User: What chemical problem does this site on the HEPN domain-containing protein from Thermocladium pose for an antibody Fv?

Target: MVRCELEYVNAVRSKIGFDVPPIEEEGTMDEENCFAYAGIYLLGDIYVVYMKDEERVCIEEASTIDEAREVAKRFVKSIC

Starting Fv: VH: EVQLQESGPSLVKPSQTLSLTCSVTGDSRSYKAMSWIRKFPGNKLEYMGYILLLGTTYYHPSLKSRISITRDTSKNQHYLQLSSVTTEDTATYYCANYYLEYWGEGTLVTVSA VL: DIVLTQSPATLSVTPGDSVSLSCRASQSVGSYLHWYQQKSHESPRLLIKYASELVSGIPSRFSGSGSGTDFTLSINSVETEDFGMYFCQQTYSDPPTFGGGTKLEIK

Predicted complex (target, then binder):
Amino acid sequence: MVRCELEYVNAVRSKIGFDVPPIEEEGTMDEENCFAYAGIYLLGDIYVVYMKDEERVCIEEASTIDEAREVAKRFVKSIC
Amino acid sequence: EVQLQESGPSLVKPSQTLSLTCSVTGDSRSYKAMSWIRKFPGNKLEYMGYILLLGTTYYHPSLKSRISITRDTSKNQHYLQLSSVTTEDTATYYCANYYLEYWGEGTLVTVSA
Amino acid sequence: DIVLTQSPATLSVTPGDSVSLSCRASQSVGSYLHWYQQKSHESPRLLIKYASELVSGIPSRFSGSGSGTDFTLSINSVETEDFGMYFCQQTYSDPPTFGGGTKLEIK
């Protein structure tokens, strides 16, 4: 389940580091007002999926890269 | 194969703290993240809160002042505490994995004088 | 909180009938909607995740459809073991919320 509370999102982003690139990312750069982005980060042994659309910034944690990829794909697909 | 089992007292007096343990047996690697759910008389389900892989918790706003969710990963146990209970907290309490794919058997907790 | 409204509250059917259960969200939940079955004296059982993904081990007579605000759980040819409560749940926005349930009972 995705978590979009700003205090939580900011806390997790701070632990990752603001300049750390994602290990994988997925997104739609559609010109038609459909924007969805997901970036996967590794924080210790845990994968963090950072997701955003035009309304929200959200995070979901995953224990494996395959789970993280599924989370990212599902978010982008569900918005766009 | 993973099994979840709630344990704790079945009867709690008003104003006391309800304390439950969720024990995880079998392959517990993926169950550091856990959810607590309760079912009231009348078949109403309430998602009480969860603890994530990083240890961050979320609590339902109506419970936030009274609820604590913690874990001990060395024992494969998760804990629910709900303070200042009233008869309205009478429910069957479940633990489940974060994605709610696997549920414990549930434990009925009655709050009564 | 996102309110999920399930209808009908009770559905009385004969084994072999095909049925549809409705879940309507108070705002869009995308595809973050899940369906559970709870039989008497049992814990809830996940049937469908993310609106339409059948969970491994669930009979293929169960299917889910919908997105946004309107969702349907379908049971093709109801069997006697299918009677019980059915709940929808959203995980789009905290707090996760459940619908009020639909009771599927024998006619």
């Amino acid at each position: 389940m995705v978590r979009c509370e700003l205090e939580y999102v900011n806390a997790v982003r701070s632990k990752i580091g603001f300049d750390v690139p994602p290990i994988e990312e997925e997104g739609t750069m559609d010109e038609e007002n459909c924007f969805a982005y997901a970036g996967i980060y590794l924080l210790g042994d845990i994968y963090v999926v950072y997701m955003k659309d035009e309304e929200r910034v959200c995070i979901e944690e995953a224990s494996t890269i395959d789970e993280a990829r599924e989370v990212a794909k599902r978010f982008v697909k569900s918005i766009c | 194969e993973v099994q979840l089992q709630e344990s704790g007292p079945s009867l709690v007096k008003p104003s006391q703290t309800l304390s439950l343990t969720c024990s995880v047996t079998g392959d517990s690697r993926s169950y550091k993240a856990m959810s607590w759910i309760r079912k009231f008389p009348g078949n109403k389900l309430e998602y009480m809160g969860y603890i994530l892989l990083l240890g961050t918790t979320y609590y339902h706003p109506s419970l936030k002042s009274r609820i604590s969710i913690t874990r001990d990963t060395s024992k494969n146990q998760h804990y629910l505490q709900l303070s200042s209970v009233t008869t309205e907290d009478t429910a069957t309490y479940y633990c489940a994995n974060y994605y709610l794919e696997y549920w414990g058997e549930g434990t009925l907790v009655t709050v009564s004088a | 909180d996102i309110v999920l409204t399930q209808s009908p509250a009770t559905l009385s059917v004969t084994p072999g009938d095909s049925v549809s259960l409705s879940c309507r969200a108070s705002q869009s939940v995308g595809s973050y909607l899940h369906w559970y079955q709870q039989k008497s004296h049992e814990s809830p059982r996940l049937l469908i995740k993310y609106a339409s993904e059948l969970v491994s081990g669930i009979p293929s007579r169960f299917s889910g459809s919908g997105s946004g605000t309107d969702f349907t759980l379908s049971i093709n040819s109801v069997e006697t073991e299918d009677f019980g409560m059915y709940f929808c749940q959203q995980t789009y926005s905290d707090p996760p919320t459940f619908g009020g349930g639909t009771k599927l009972e024998i006619k």

Reply: The site mixes acidic side chains, arginines and hydrophobic patches, so a binder has to cover nonpolar surface without stranding charges. All structures and outcomes here are computed, and none is confirmed by experiment. Numbering is sequential along each chain. Binder residues carry HC or LC, for heavy or light chain, and unprefixed residues are the target's.

User: What do HC Y58F, HC Y99R and LC G30R do to the starting design?

Reply: Predicted affinity rises sharply, making this candidate the running best. In CDR-H3, HC Y99 hydrogen-bonds to E60 and the E61 backbone; arginine keeps the backbone bond and forms salt bridges with E60 and E67. In CDR-L1, LC R30 pairs with D53 and E55 and lies against S78 and I79, where glycine makes no lasting contact. HC Y58F in CDR-H2 loosens contact with R3. Charge pairing probably drives the gain, though no substitution is isolated.

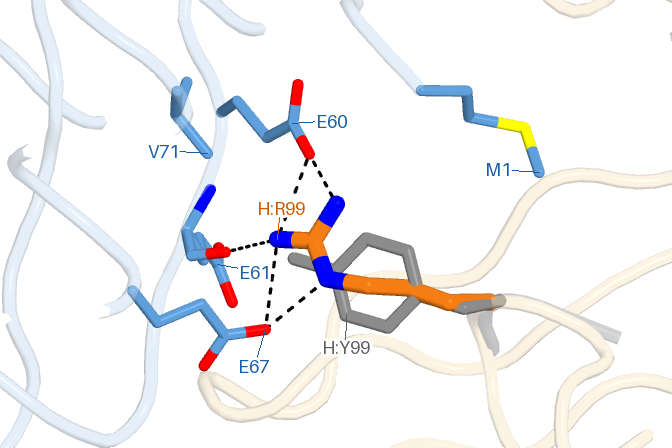
HC Y99R near target E60, E61 and E67, with the old side chain gray, the new one orange and target residues blue. These views use one predicted model apiece and draw its polar contacts as dashes; the text goes by what most predictions agree on, which may be fewer bonds.

User: Building on that, what about HC Y50W, HC Y98W and LC Y32F?

Reply: Predicted affinity falls steeply. The original tyrosines surround the target's N-terminus: HC Y50 against M1 and R3, HC Y98 against M1, and LC Y32 against V2. The tryptophans may crowd it, but the candidate has no reliable pose to confirm that.

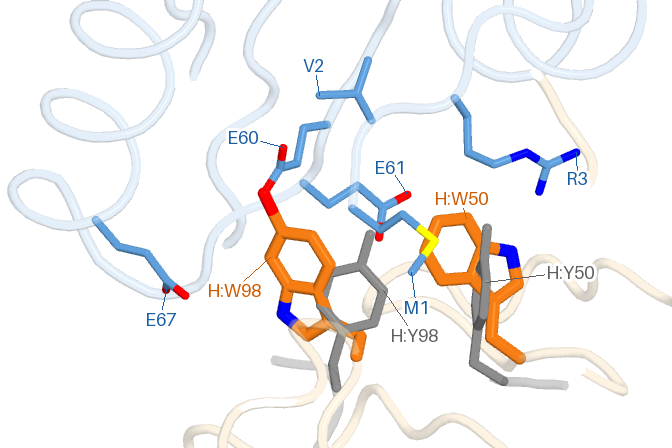
HC Y98W and HC Y50W near target M1, V2 and R3.

User: And HC R99Y with LC Y32Q?

Reply: There is a large fall in predicted affinity. HC Y99 hydrogen-bonds to E60 and E67 but, being neutral, cannot replace the salt bridges. LC Q32 only grazes V2 and R56, giving up the ring's packing on V2.

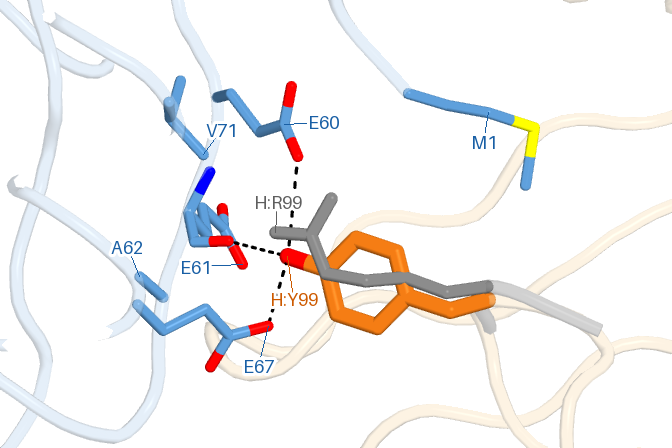
HC R99Y near target E60, E61 and E67.

User: How do LC Y50D and LC D94W fare?

Reply: Predicted affinity falls sharply. In CDR-L2, LC D50 still contacts R74 and adds a salt bridge. In CDR-L3, LC W94 removes a negative charge near E5 and rests on R3. Both look reasonable, so they leave the result unexplained, although HC Y50 loses its packing on R3.

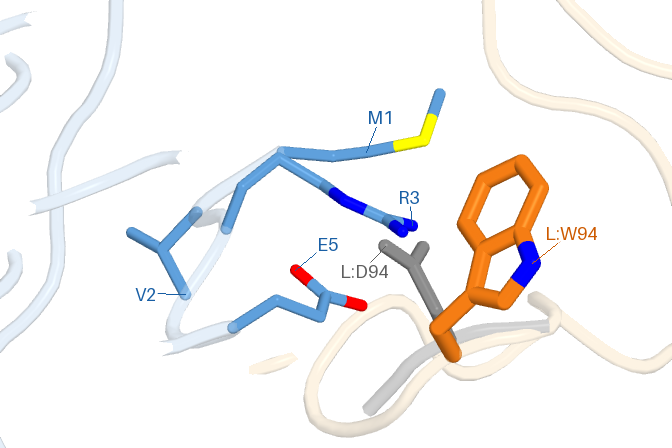
LC D94W near target R3 and E5.

User: What happens with HC L53N and HC R99G?

Reply: Again predicted affinity falls a long way. HC L53 in CDR-H2 covers I46, E61, A62 and S63; asparagine adds a hydrogen bond to E61 but packs only against I46. HC G99 has no side chain to reach E60 or E67. Either loss could be costly.

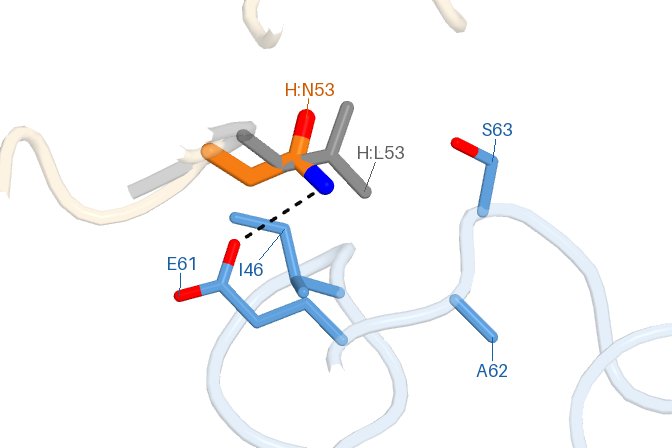
HC L53N near target I46, E61, A62 and S63.

User: And HC L52E with HC R99S?

Reply: Predicted affinity falls. HC L52 sits against Y8 and E61; glutamate gains a salt bridge with R3 but leaves Y8 and puts like charge beside E61. HC S99 loses all of the arginine's contacts.

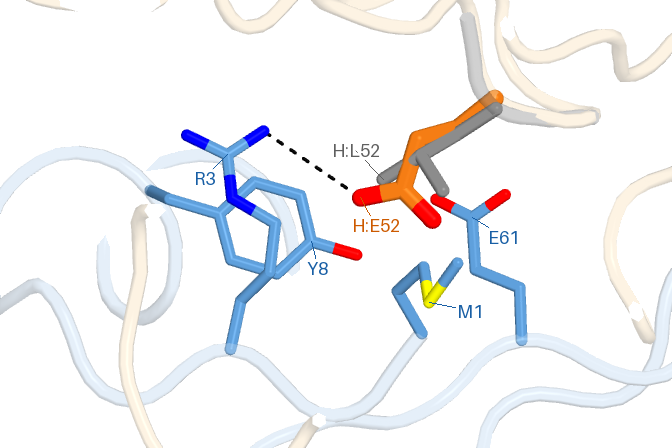
HC L52E near target R3, Y8 and E61.

User: What about LC K49D, LC Y92D and LC P96F?

Reply: This candidate's predicted affinity falls. At framework position LC 49, aspartate removes a positive charge near R74 but finds no partner. LC D92 loses the tyrosine's packing and backbone hydrogen bond with R56, while LC F96 touches M1 as proline does. HC R99 also loses its hold on E67 and E61, so the cost may be spread widely.

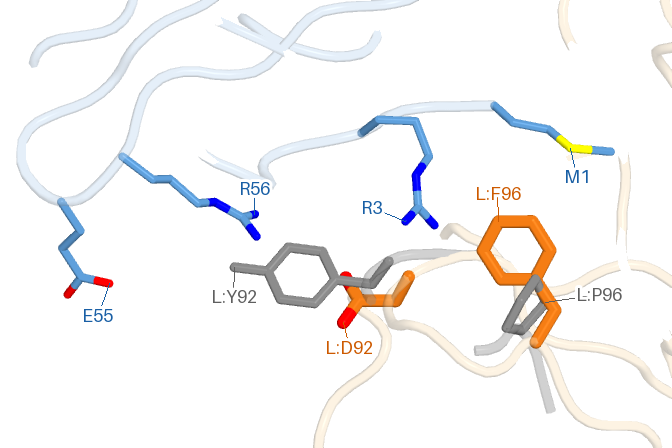
LC Y92D and LC P96F near target M1, E55 and R56.

User: How about LC Y32S and LC D94N?

Reply: Predicted affinity falls. LC N94 turns a like-charge encounter with E5 into a hydrogen bond, but LC S32 no longer reaches V2, and LC P96 slips off M1. Lost packing around the N-terminus plausibly outweighs the new bond.

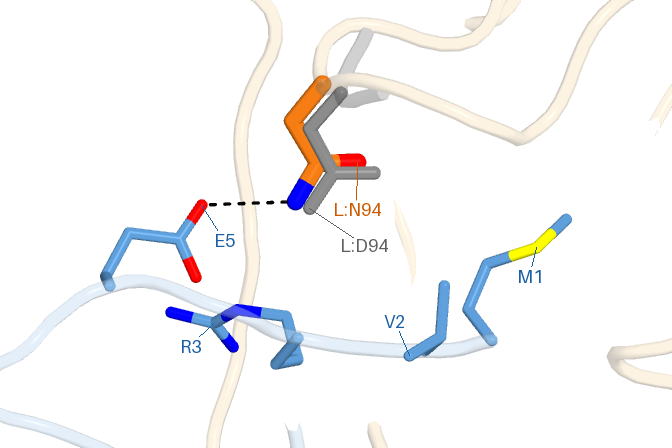
LC D94N near target R3 and E5.

User: What do HC T57I and LC R30G do?

Reply: They bring a fall in predicted affinity. HC T57 only brushes R3, and isoleucine makes no lasting contact. LC G30 gives up the salt bridges to D53 and E55 and the packing on S78 and I79, which is the likelier cause.

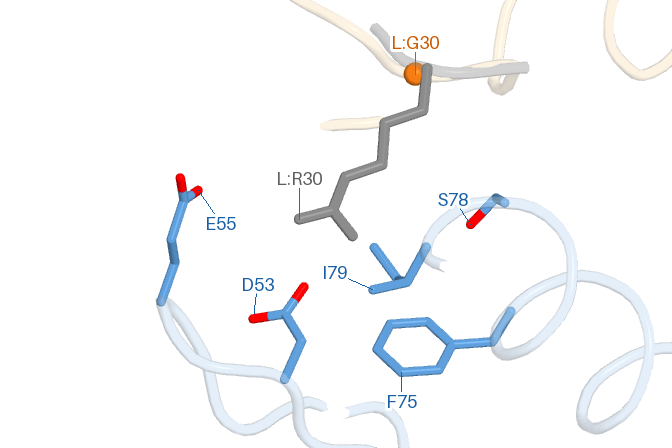
LC R30G near target D53, E55, S78 and I79.

User: And HC R29K with HC Y98Q?

Reply: Predicted affinity rises, and both carry forward in the running best. In CDR-H1, HC R29 has no stable partner, whereas lysine lies against D45 and hydrogen-bonds to the D45 and S63 backbones. HC Q98 stays against M1 but moves its hydrogen bond from the M1 backbone to that of E61, which HC R99 releases. Either substitution could be responsible.

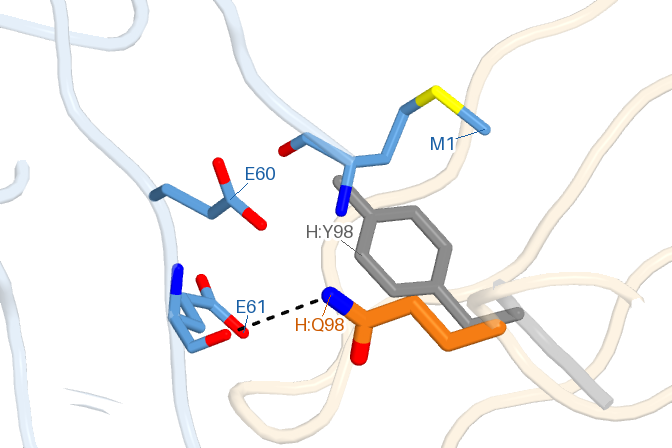
HC Y98Q near target M1, E60 and E61.

User: What about HC K29S, HC Q98A and LC E53T?

Reply: Predicted affinity falls heavily. HC S29 loses D45 and S63, while HC A98 loses the E61 bond and scarcely reaches M1. In CDR-L2, LC T53 exchanges a salt bridge with R74 for a hydrogen bond. All three side chains are shorter, and a new salt bridge from LC K49 to E70 apparently cannot compensate.

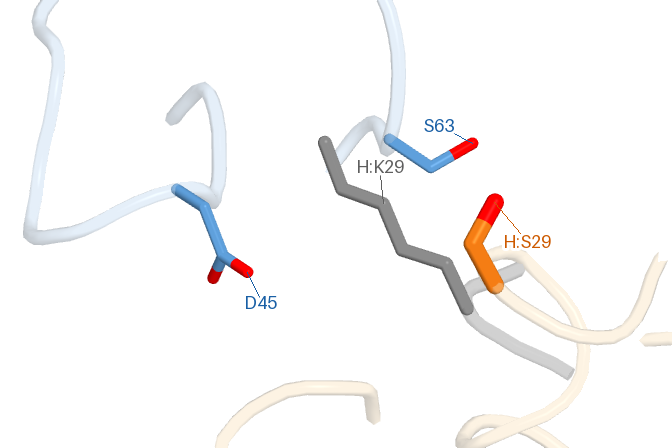
HC K29S near target D45 and S63.

User: How do HC S30L, HC Y50E and HC L54I fare?

Reply: Predicted affinity falls. HC L30 only skims S63, like serine. HC E50 trades ring packing on M1 and R3 for a salt bridge with R3 and a hydrogen bond to Y8. HC I54 keeps leucine's contacts with V12, L43, I46 and E61 and adds K15. However, the binder shifts, HC K29 loses its hydrogen bonds and HC L53 leaves A62, perhaps outweighing those additions.

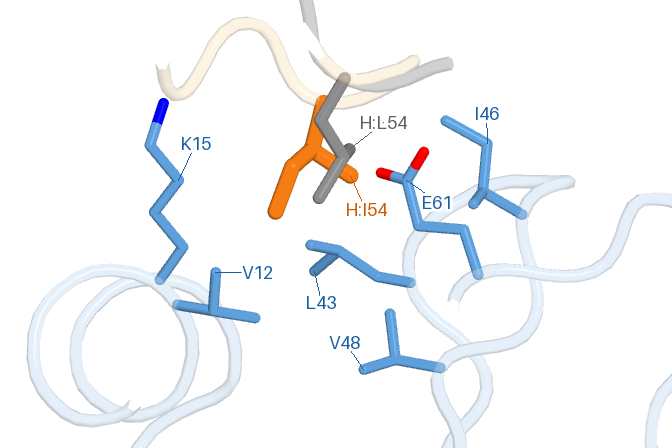
HC L54I near target V12, K15, L43, I46 and E61.

User: And LC Y32R with LC E53L?

Reply: Predicted affinity rises, so this candidate becomes the running best. LC R32 preserves tyrosine's packing on V2 and adds a salt bridge with E60, a combination that neither glutamine nor serine offers. LC L53 gives up the salt bridge with R74 and lies against both E70 and R74, whose side-chain carbons can accommodate a nonpolar neighbour. Both may contribute.

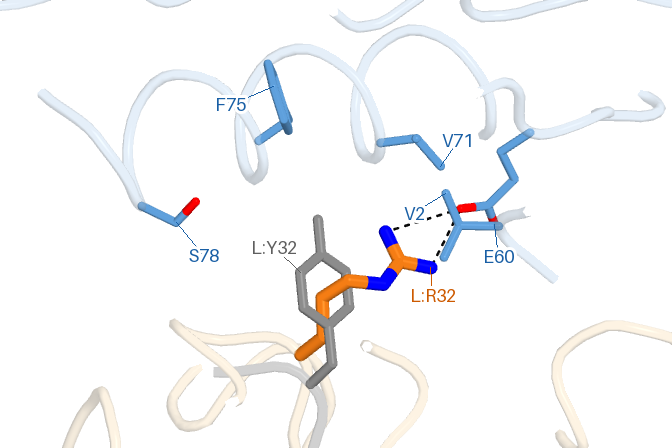
LC Y32R near target V2 and E60.

User: What happens with HC T56V and LC L53E?

Reply: Predicted affinity falls. HC V56 in CDR-H2 rests on Y8, as threonine does. LC E53 restores the R74 salt bridge but loses the packing on E70 and R74. This suggests leucine suits the position better, although HC contacts with V12, R3 and E61 also slip.

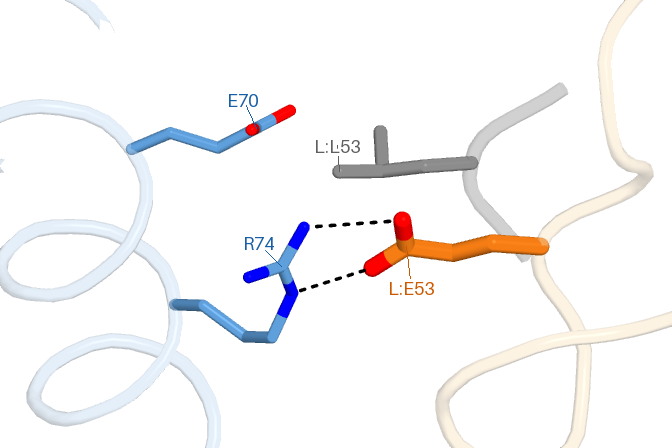
LC L53E near target E70 and R74.

User: What about HC L54N and LC Y50D?

Reply: The fall in predicted affinity is large. HC L54 covers V12, L43 and I46, and LC Y50 lies across E70 and R74. Small polar replacements probably cover these surfaces poorly, but no dependable pose emerges, so the new contacts are unknown.

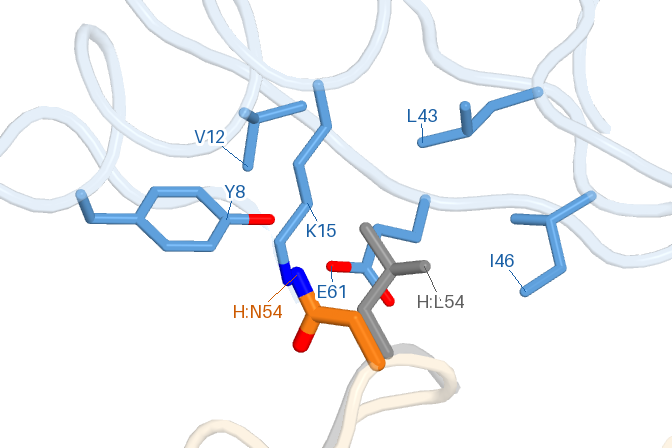
HC L54N, overlaid on the earlier design's pose, near target V12, L43 and I46.

User: And HC R99K with LC Y92S?

Reply: Predicted affinity falls markedly. HC K99 keeps E67 but loses E60 and the E61 backbone, suggesting that arginine's broad guanidinium group offers more than charge alone. LC S92 hydrogen-bonds to R56 without the ring's packing and may share the cost.

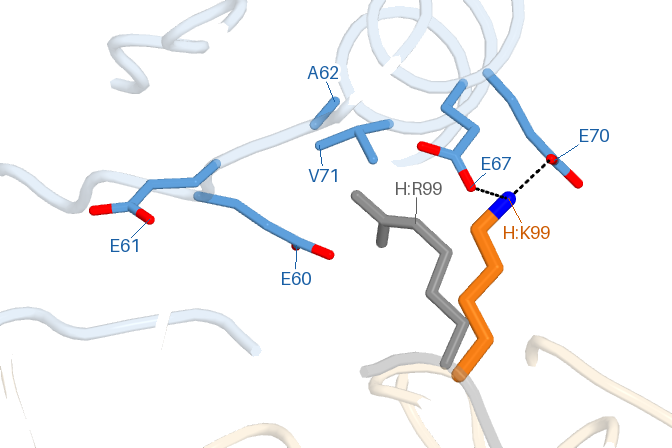
HC R99K near target E60, E61 and E67.

User: Which design comes out best overall?

Reply: The one carrying HC R29K, Y58F, Y98Q and Y99R with LC G30R, Y32R and E53L. Its predicted affinity is far above the starting design's, and its interface is modelled with confidence.

Final Fv: VH: EVQLQESGPSLVKPSQTLSLTCSVTGDSKSYKAMSWIRKFPGNKLEYMGYILLLGTTFYHPSLKSRISITRDTSKNQHYLQLSSVTTEDTATYYCANQRLEYWGEGTLVTVSA VL: DIVLTQSPATLSVTPGDSVSLSCRASQSVRSRLHWYQQKSHESPRLLIKYASLLVSGIPSRFSGSGSGTDFTLSINSVETEDFGMYFCQQTYSDPPTFGGGTKLEIK

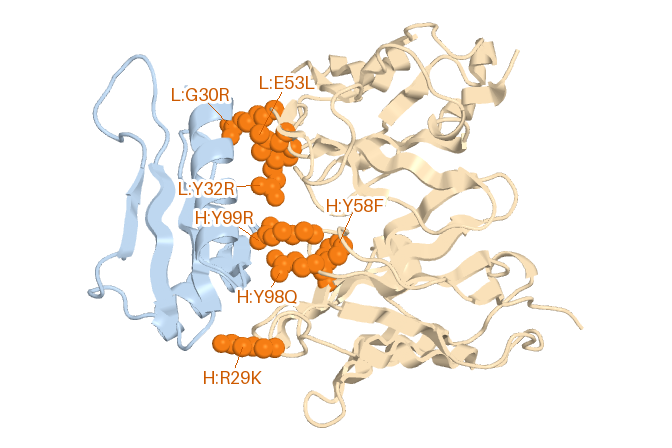
The final complex, with the target pale blue, the binder pale orange and side chains that differ from the start as orange spheres.

User: So what does this target want from a binder?

Reply: The predictions favor arginines facing its acidic groups: HC R99 between E60 and E67, LC R30 at D53 and E55, and LC R32 at V2 and E60. Every candidate replacing HC R99 loses predicted affinity. HC K29 beside D45 and HC Q98 at the E61 backbone are favored as a pair.

Elsewhere, they favor packing: HC L52, L53 and L54 across Y8, V12, L43, I46 and E61; HC Y50 on M1 and R3; LC Y92 on R56; and LC Y50 and L53 on E70 and R74.

Because the substitutions come in groups, each preference is an inference. The predictions argue against shortening these side chains, placing tryptophans around the N-terminus, or replacing packing residues with acids, even where a salt bridge to R3 or R74 results.